# Substitutions in a minibinder against a carboxymuconolactone decarboxylase-like protein

The target was a bacterial protein containing a carboxymuconolactone decarboxylase-like domain.

Target sequence: MARIPLIEQRNQVEPGGEAAFDLIAESRGKVLGPFAALLHSPELAGRTAHLGAYIRFESGLSGEIRELAILTVARQMDCRYEWAMHVPLARKAGVREEAIIAIRAHRAPAGLTDDEAQIVGYVSQLLASHRVDEETYRALEARLGLRALVELTATAGYYGMIACTLNAFDVMPGPADERLPV

Its site was mostly helical. One stretch carried Asp22, Leu23, Glu26 and Ser27, and another ran from Gly46 through His50 to Phe57 and Glu58, followed by a loop beginning at Ser59.

The 69-residue binder started as: DAELRAQHRRLFALGRKARRTGSQADLDELFEFAKNAPLEVKRQGVLVFHYIVGSPEAAARYLEILRSQ

Computed backbone of the complex, before any changes:
């Protein structure tokens, strides 16, 4: 059970927070997961949804690269909810099943193509050791260009914040969802 | 889907244009595009009006129009 009430209905949000609830509910179809927790701070929730929309819809990153990054964050943060929600999205974006298995099992870079290992390695280093080594940095800058590299970095940070929210408040996936052993 | 992604990008681009120009014509163009977009794109219109155009009033009107349909 979550540690806090999850705001999934309009009448659960604090007075004056209804506009933020409506923005999130409309743009995402419903209010679940991290936004149901974030809506205890309605302005924060709305601005989080806005940044998320840039990452999802305006960023130049391919869906495959974005979802590889997100799965890596979820694994590194042991975030069961984020993993569960993003495995189906990663498959739809073309992420190979073998890559998903490798990330889930902490076997990266084993089982990854070189291109996948660059993304997973970049994000893993950033989150685990908080620095990216020169070889990984240069390879991705050359491959993606500076703008996309900045967007990849921000994507990792954004989903790191989401994972912190989900983990801090014990927001768990459903029993039928993809599992992340922790 | 490449076509759906292009429609999302156009939605956001129309929002940036309306913000930049401040013109009613550009705001009207955004309204018409968003109202007629596929559902997944149409849903993002509320964030575009509120944060990109910077008009909570326009976002509220857009929500009312969507809910009345």
């Amino acid at each position: 059970m979550a540690r806090i009430p999850l705001i999934e209905q309009r009448n659960q949000v604090e007075p004056g927070g209804e506009a933020a609830f409506d923005l999130i509910a409309e743009s995402r179809g419903k209010v679940l997961g991290p936004f149901a927790a974030l809506l205890h701070s309605p302005e924060l929730a709305g601005r989080t949804a806005h940044l998320g929309a840039y990452i999802r819809f305006e960023s130049g990153l391919s869906g495959e690269i974005r979802e590889l990054a997100i799965l890596t964050v979820a694994r590194q943060m042991d975030c069961r909810y984020e993993w569960a929600m993003h495995v189906p999205l990663a498959r739809k974006a073309g992420v190979r099943e073998e890559a998903i298995i490798a990330i889930r099992a902490h076997r990266a870079p084993a089982g990854l193509t070189d291109d996948e290992a660059q993304i997973v390695g970049y994000v893993s280093q950033l989150l685990a050791s908080h620095r990216v080594d020169e070889e990984t940095y240069r390879a991705l800058e050359a491959r993606l260009g500076l703008r996309a590299l900045v967007e990849l970095t921000a994507t990792a940070g954004y989903y790191g914040m989401i994972a912190c929210t989900l983990n801090a408040f014990d927001v768990m996936p459903g029993p039928a969802d993809e599992r992340l052993p922790v | 889907d490449a076509e759906l992604r292009a429609q999302h990008r156009r939605l956001f681009a129309l929002g940036r244009k309306a913000r930049r120009t401040g013109s009613q014509a550009d705001l009207d163009e955004l309204f018409e595009f968003a109202k007629n977009a596929p559902l997944e794109v149409k849903r993002q219109g509320v964030l575009v009006f509120h944060y990109i155009v910077g008009s909570p009033e326009a976002a509220a009107r857009y929500l009312e129009i969507l809910r009345s349909q």

All structures and effects described here come from computation, not measurement. Each design was made by substituting binder residues in the best sequence so far, called the working design.

1. H8R, L47Y and R67A replaced binder residues that respectively lay against target Phe57, lay against Ser27 and formed a salt bridge with Asp22. With the starting design as the baseline, predicted affinity fell sharply. The model could not place the binder reliably, and with three contacts altered at once, no single substitution could be blamed.

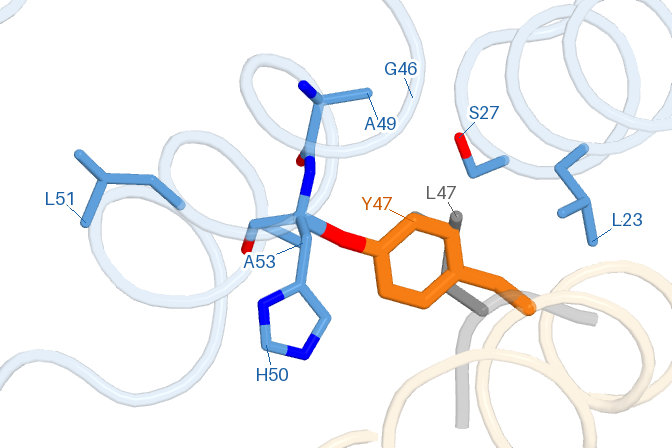
L47Y is shown near target Leu23, Ser27 and His50, with the old side chain gray, the new one orange and target residues blue. These views use one predicted model apiece and draw its polar contacts as dashes; the text follows the consensus of the predictions, so the two can differ.

2. E40I replaced a glutamate in binder helix 3 that had no consistent contact with the target. The computed interface was worse than that of the working design. No dependable binding arrangement emerged, and the contacts did not explain the loss.

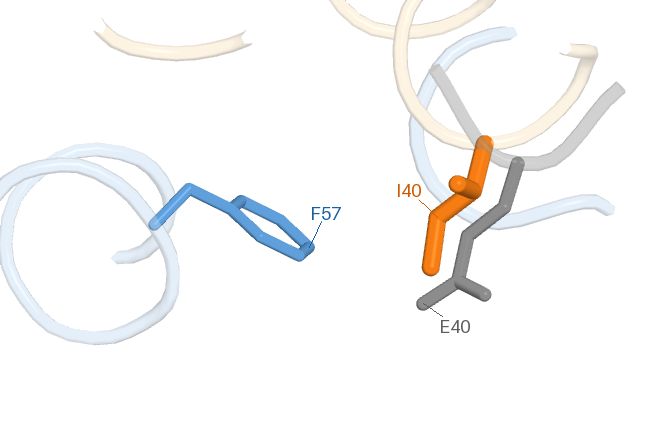
E40I is shown with target Phe57.

3. H8F changed the helix 1 histidine that rested on target Phe57. Following this substitution, the binder was predicted to hold the target more tightly, and it became the working design. Binder Phe8 kept the same partner, although Arg9 lost a hydrogen bond to the target's Ser59 backbone. A nonpolar ring probably suited Phe57 better than histidine, which costs more to remove from water.

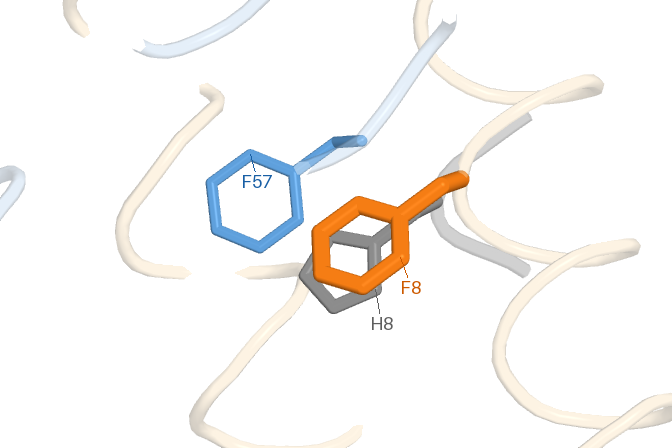
H8F is shown beside target Phe57.

4. G45A, E57R and A59L altered three binder positions, none in regular contact with the target. Relative to the working design, they greatly lowered predicted affinity. The binder's placement became uncertain. No lost contact accounted for this, though added bulk or the charge reversal may have disturbed the binder's own helices.

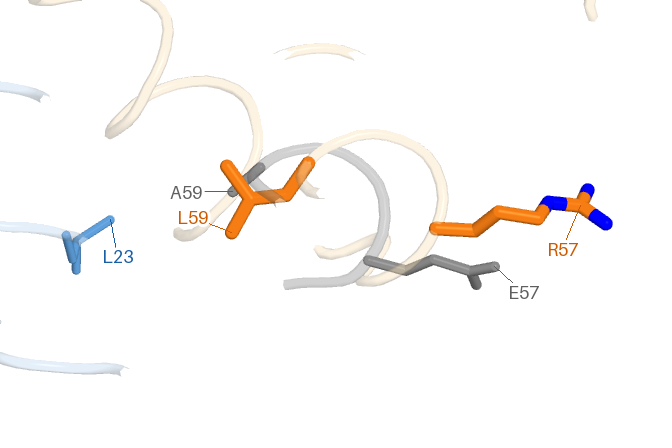
A59L and E57R are shown with target Leu23.

5. R43K changed an arginine lying against target Glu26, Ser27 and Gly29. Y51N changed a tyrosine that touched target Leu23, Gly46, Arg47 and His50 and hydrogen-bonded to the backbone of Gly46 and Arg47. The modelled interface was far worse than the working design's, with no trustworthy placement. Asparagine probably could not fill the tyrosine's space or reach its backbone partners, although R43K may also have contributed.

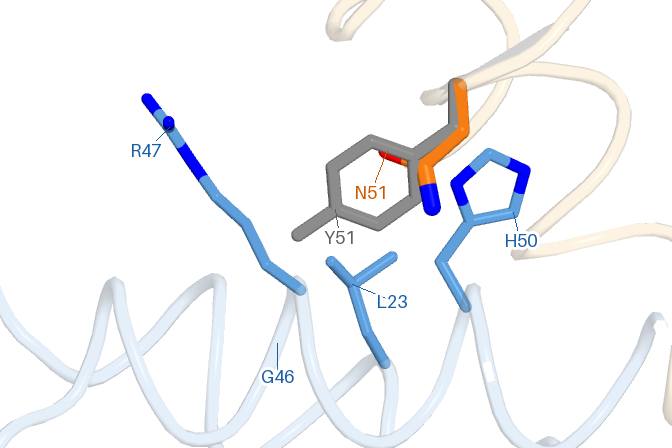
Y51N, laid onto the earlier design's pose, is shown with target Leu23, Gly46, Arg47 and His50.

6. F8N, A59F and L63F replaced the ring on target Phe57, an alanine without a regular partner, and a leucine against target Glu26. The binder was then expected to bind much less tightly, and its position could not be resolved. Losing Phe8 was a plausible cause, as was crowding by two new rings in helix 4.

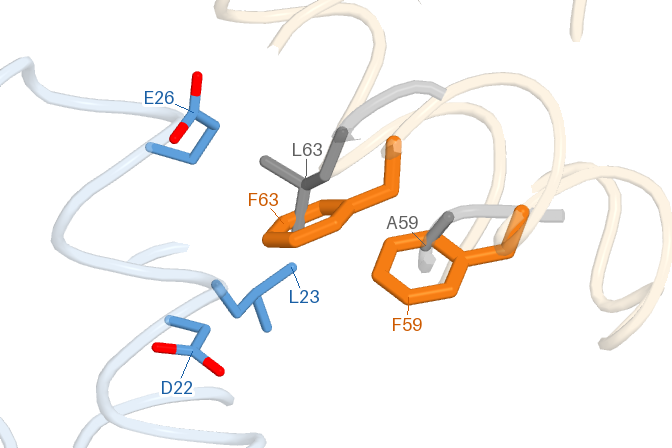
L63F and A59F are shown near target Asp22, Leu23 and Glu26.

7. I52D replaced an isoleucine that grazed target His50 and Glu58, and L63R replaced the leucine against target Glu26. Together they raised predicted affinity greatly, and both entered the working design. Binder Asp52 hydrogen-bonded to target His50, while Arg63 formed salt bridges with target Asp22 and Glu26. Binder Phe12 and Leu47 gained contact with target Ala53 and His50 respectively, and Val46 left Ser27. Both substitutions exchanged a greasy side chain for one complementary to its polar neighbors, which probably explained their joint benefit.

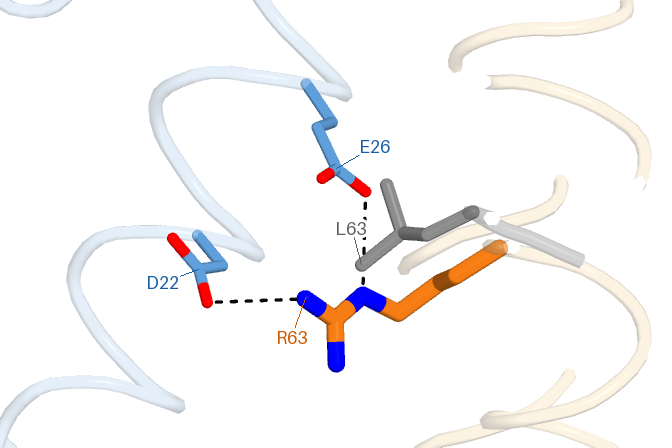
L63R is shown with target Asp22 and Glu26.

8. A2R changed an alanine near the binder's N terminus that had no lasting target contact. The computed interface was about equal to the working design's, so the substitution was not kept. The arginine found no partner either, suggesting that this position lay outside the interface.

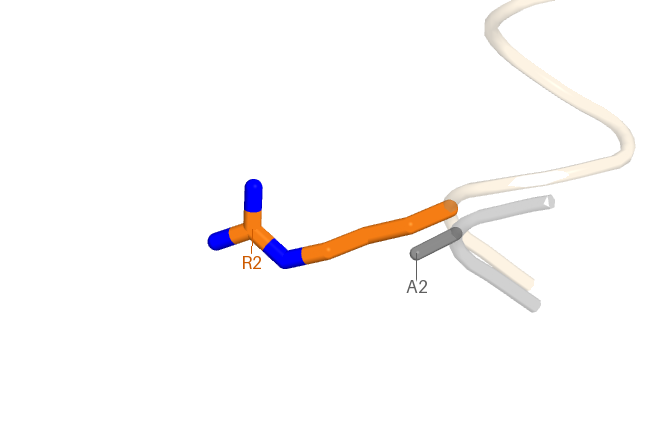
A2R is shown, with no target residue close enough to draw.

9. F12Y changed a ring resting on target Ala53 and Glu58. Q44Y changed a glutamine that touched target Phe57 and hydrogen-bonded to the Ser27 backbone. Afterward, binding was predicted to be far weaker. Binder Tyr12 lost Ala53, and Tyr44 lay against Ser27, Ala53 and Phe57 without the hydrogen bond. Binder Tyr51 also lost its bond to target Gly46, and Arg63 its bridge to Glu26. The larger side chains may have shifted the binder out of register.

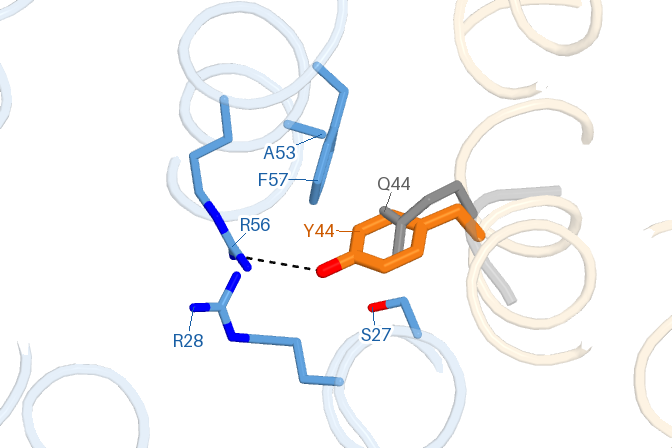
Q44Y is shown among target Ser27, Ala53 and Phe57.

10. R63N removed the arginine that bridged to target Asp22 and Glu26. Predicted affinity stayed near baseline, and the working design kept Arg63. Binder Asn63 only brushed Glu26, so the salt bridges appeared dispensable. The gain in design 7 may therefore have come from Asp52, from removing leucine beside the acids, or from both.

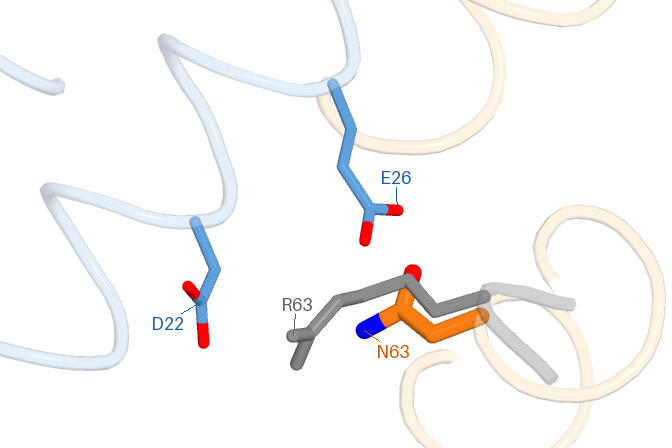
R63N is shown with target Asp22 and Glu26.

11. R9T, R43H and H50F replaced binder residues that respectively skimmed target Phe57 through Gly60, lay against Glu26, Ser27 and Gly29, and touched Leu23. The modelled interface was worse than the working design's. Binder Thr9 had no regular partner, His43 hydrogen-bonded to Glu26 but left Ser27 and Gly29, and Phe50 stayed on Leu23. Binder Phe12 also lost target Ala53. The new hydrogen bond apparently did not offset the losses.

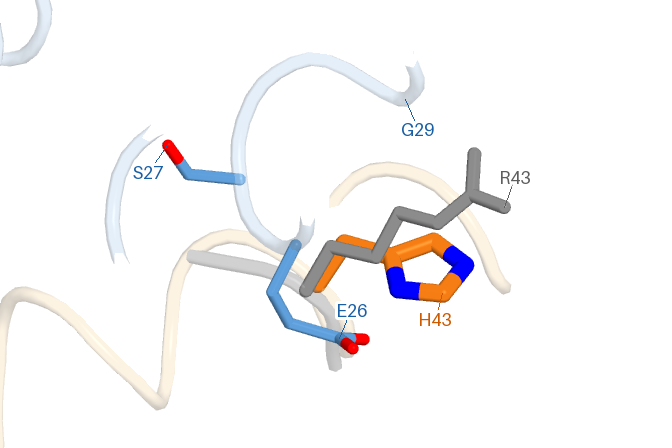
R43H is shown near target Glu26, Ser27 and Gly29.

12. V53A, A59L and A60E changed three binder residues without persistent target contacts. The resulting binder was expected to bind more tightly and became the working design. Of the new side chains, only Leu59 reached the target, lightly touching Leu23. Binder Arg5 gained packing and a backbone hydrogen bond at target Gly60 and moved away from the like-charged Arg66, while Val46 regained Ser27. The benefit may have come from a subtle reseating of the binder. A59L had also appeared in design 4, so its companions evidently mattered.

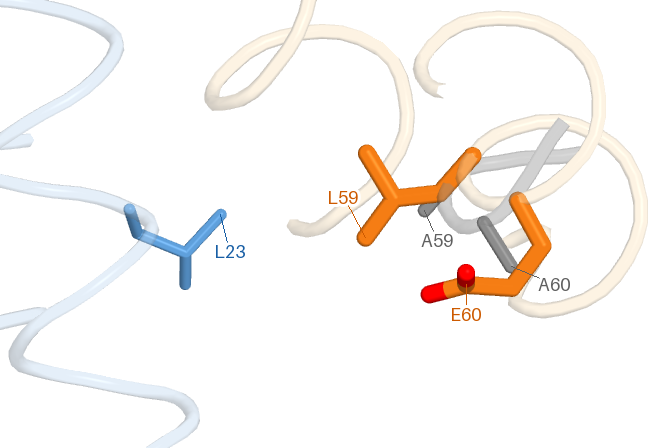
A59L and A60E are shown with target Leu23.

13. F8I and L47G replaced the ring on target Phe57 and the leucine on target Ser27. Against the working design, predicted affinity dropped steeply. Binder Ile8 still touched Phe57, but Gly47 left Ser27 and scarcely reached target His50. Binder Arg5 slipped from target Gly60 toward Arg56 and Arg66. Glycine probably left a gap and loosened helix 3, and isoleucine may have been a poor stand-in for a flat ring.

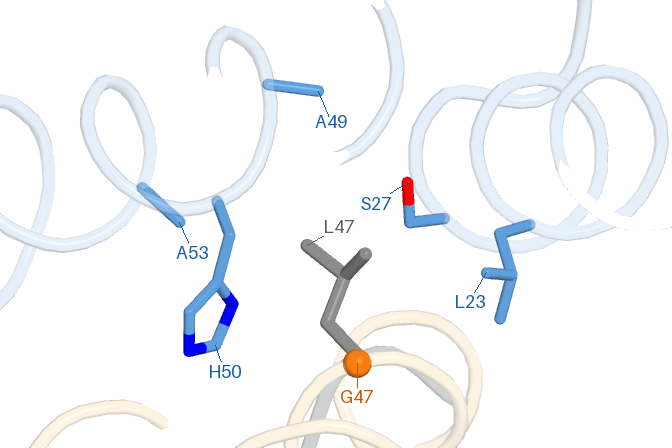
L47G is shown near target Leu23, Ser27 and His50.

14. R9L, R16F and R43Q replaced three binder arginines. Arg9 hydrogen-bonded to the backbone of target Glu58, Arg16 formed a salt bridge with that glutamate, and Arg43 touched target Ser27. The computed interface was much worse than the working design's. Binder Leu9 and Phe16 made no polar bond to Glu58, Gln43 stayed on Ser27, and Arg5 lost Gly60. Surrounding an acid with nonpolar groups was the likeliest cost.

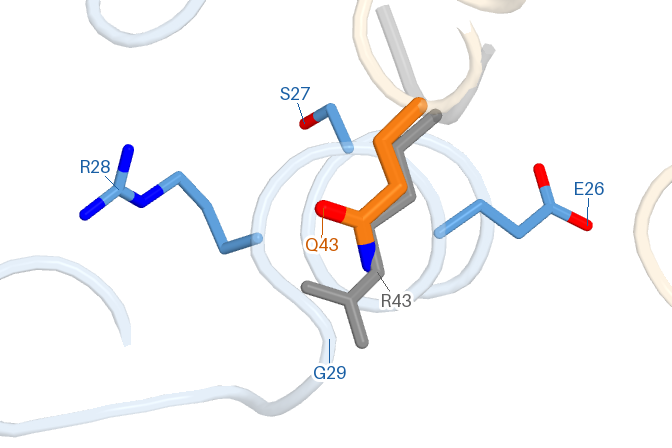
R43Q is shown near target Glu26, Ser27 and Gly29.

15. F12Y, Q44E and R63I changed the ring on target Ala53, Phe57 and Glu58, the glutamine bonded to the Ser27 backbone, and the arginine bridging to Glu26. Binding was then predicted to be far looser. Binder Tyr12 lost Phe57, Glu44 lost the hydrogen bond, Ile63 merely lay against Glu26, and Arg5 again left Gly60. A charged glutamate cannot donate a hydrogen bond as glutamine does, which may have contributed.

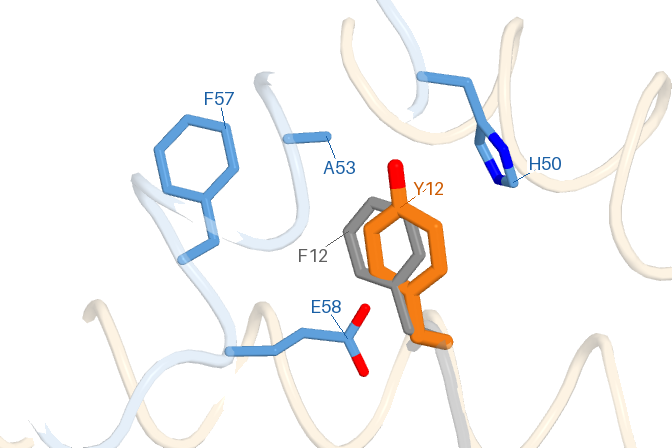
F12Y is shown with target His50, Ala53, Phe57 and Glu58.

Design 12 was the best overall, carrying H8F, I52D, V53A, A59L, A60E and L63R. Its interface was modelled with confidence, and it was predicted to bind far better than the starting design.

Final sequence: DAELRAQFRRLFALGRKARRTGSQADLDELFEFAKNAPLEVKRQGVLVFHYDAGSPEALERYREILRSQ

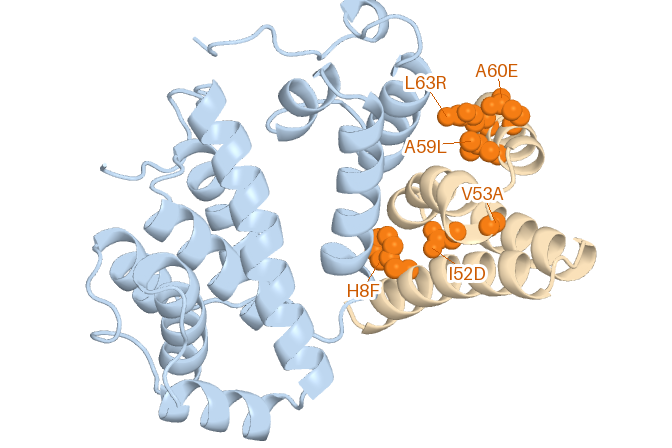
The final complex is shown with the target pale blue, the binder pale orange and the side chains that differ from the start as orange spheres.

The predictions favored phenylalanines at binder positions 8 and 12 against target Phe57, with arginines at 5, 9 and 16 engaging Glu58 and the following loop. In helix 3, they favored Arg43, Val46, Leu47 and His50 covering the target's Leu23 to Ser27 stretch. Polar anchors completed the interface: binder Gln44 to the Ser27 backbone, Tyr51 to the Gly46 and Arg47 backbone, and Asp52 to target His50. Position 63 accepted either arginine or asparagine beside the target's acids.

The predictions disfavored isoleucine at binder position 40. They also disfavored designs with tyrosine at 12, nonpolar residues at 9 and 16, a small residue at 47 or 51, or a replacement for Phe8 or Gln44, although these changes were only tested in combinations.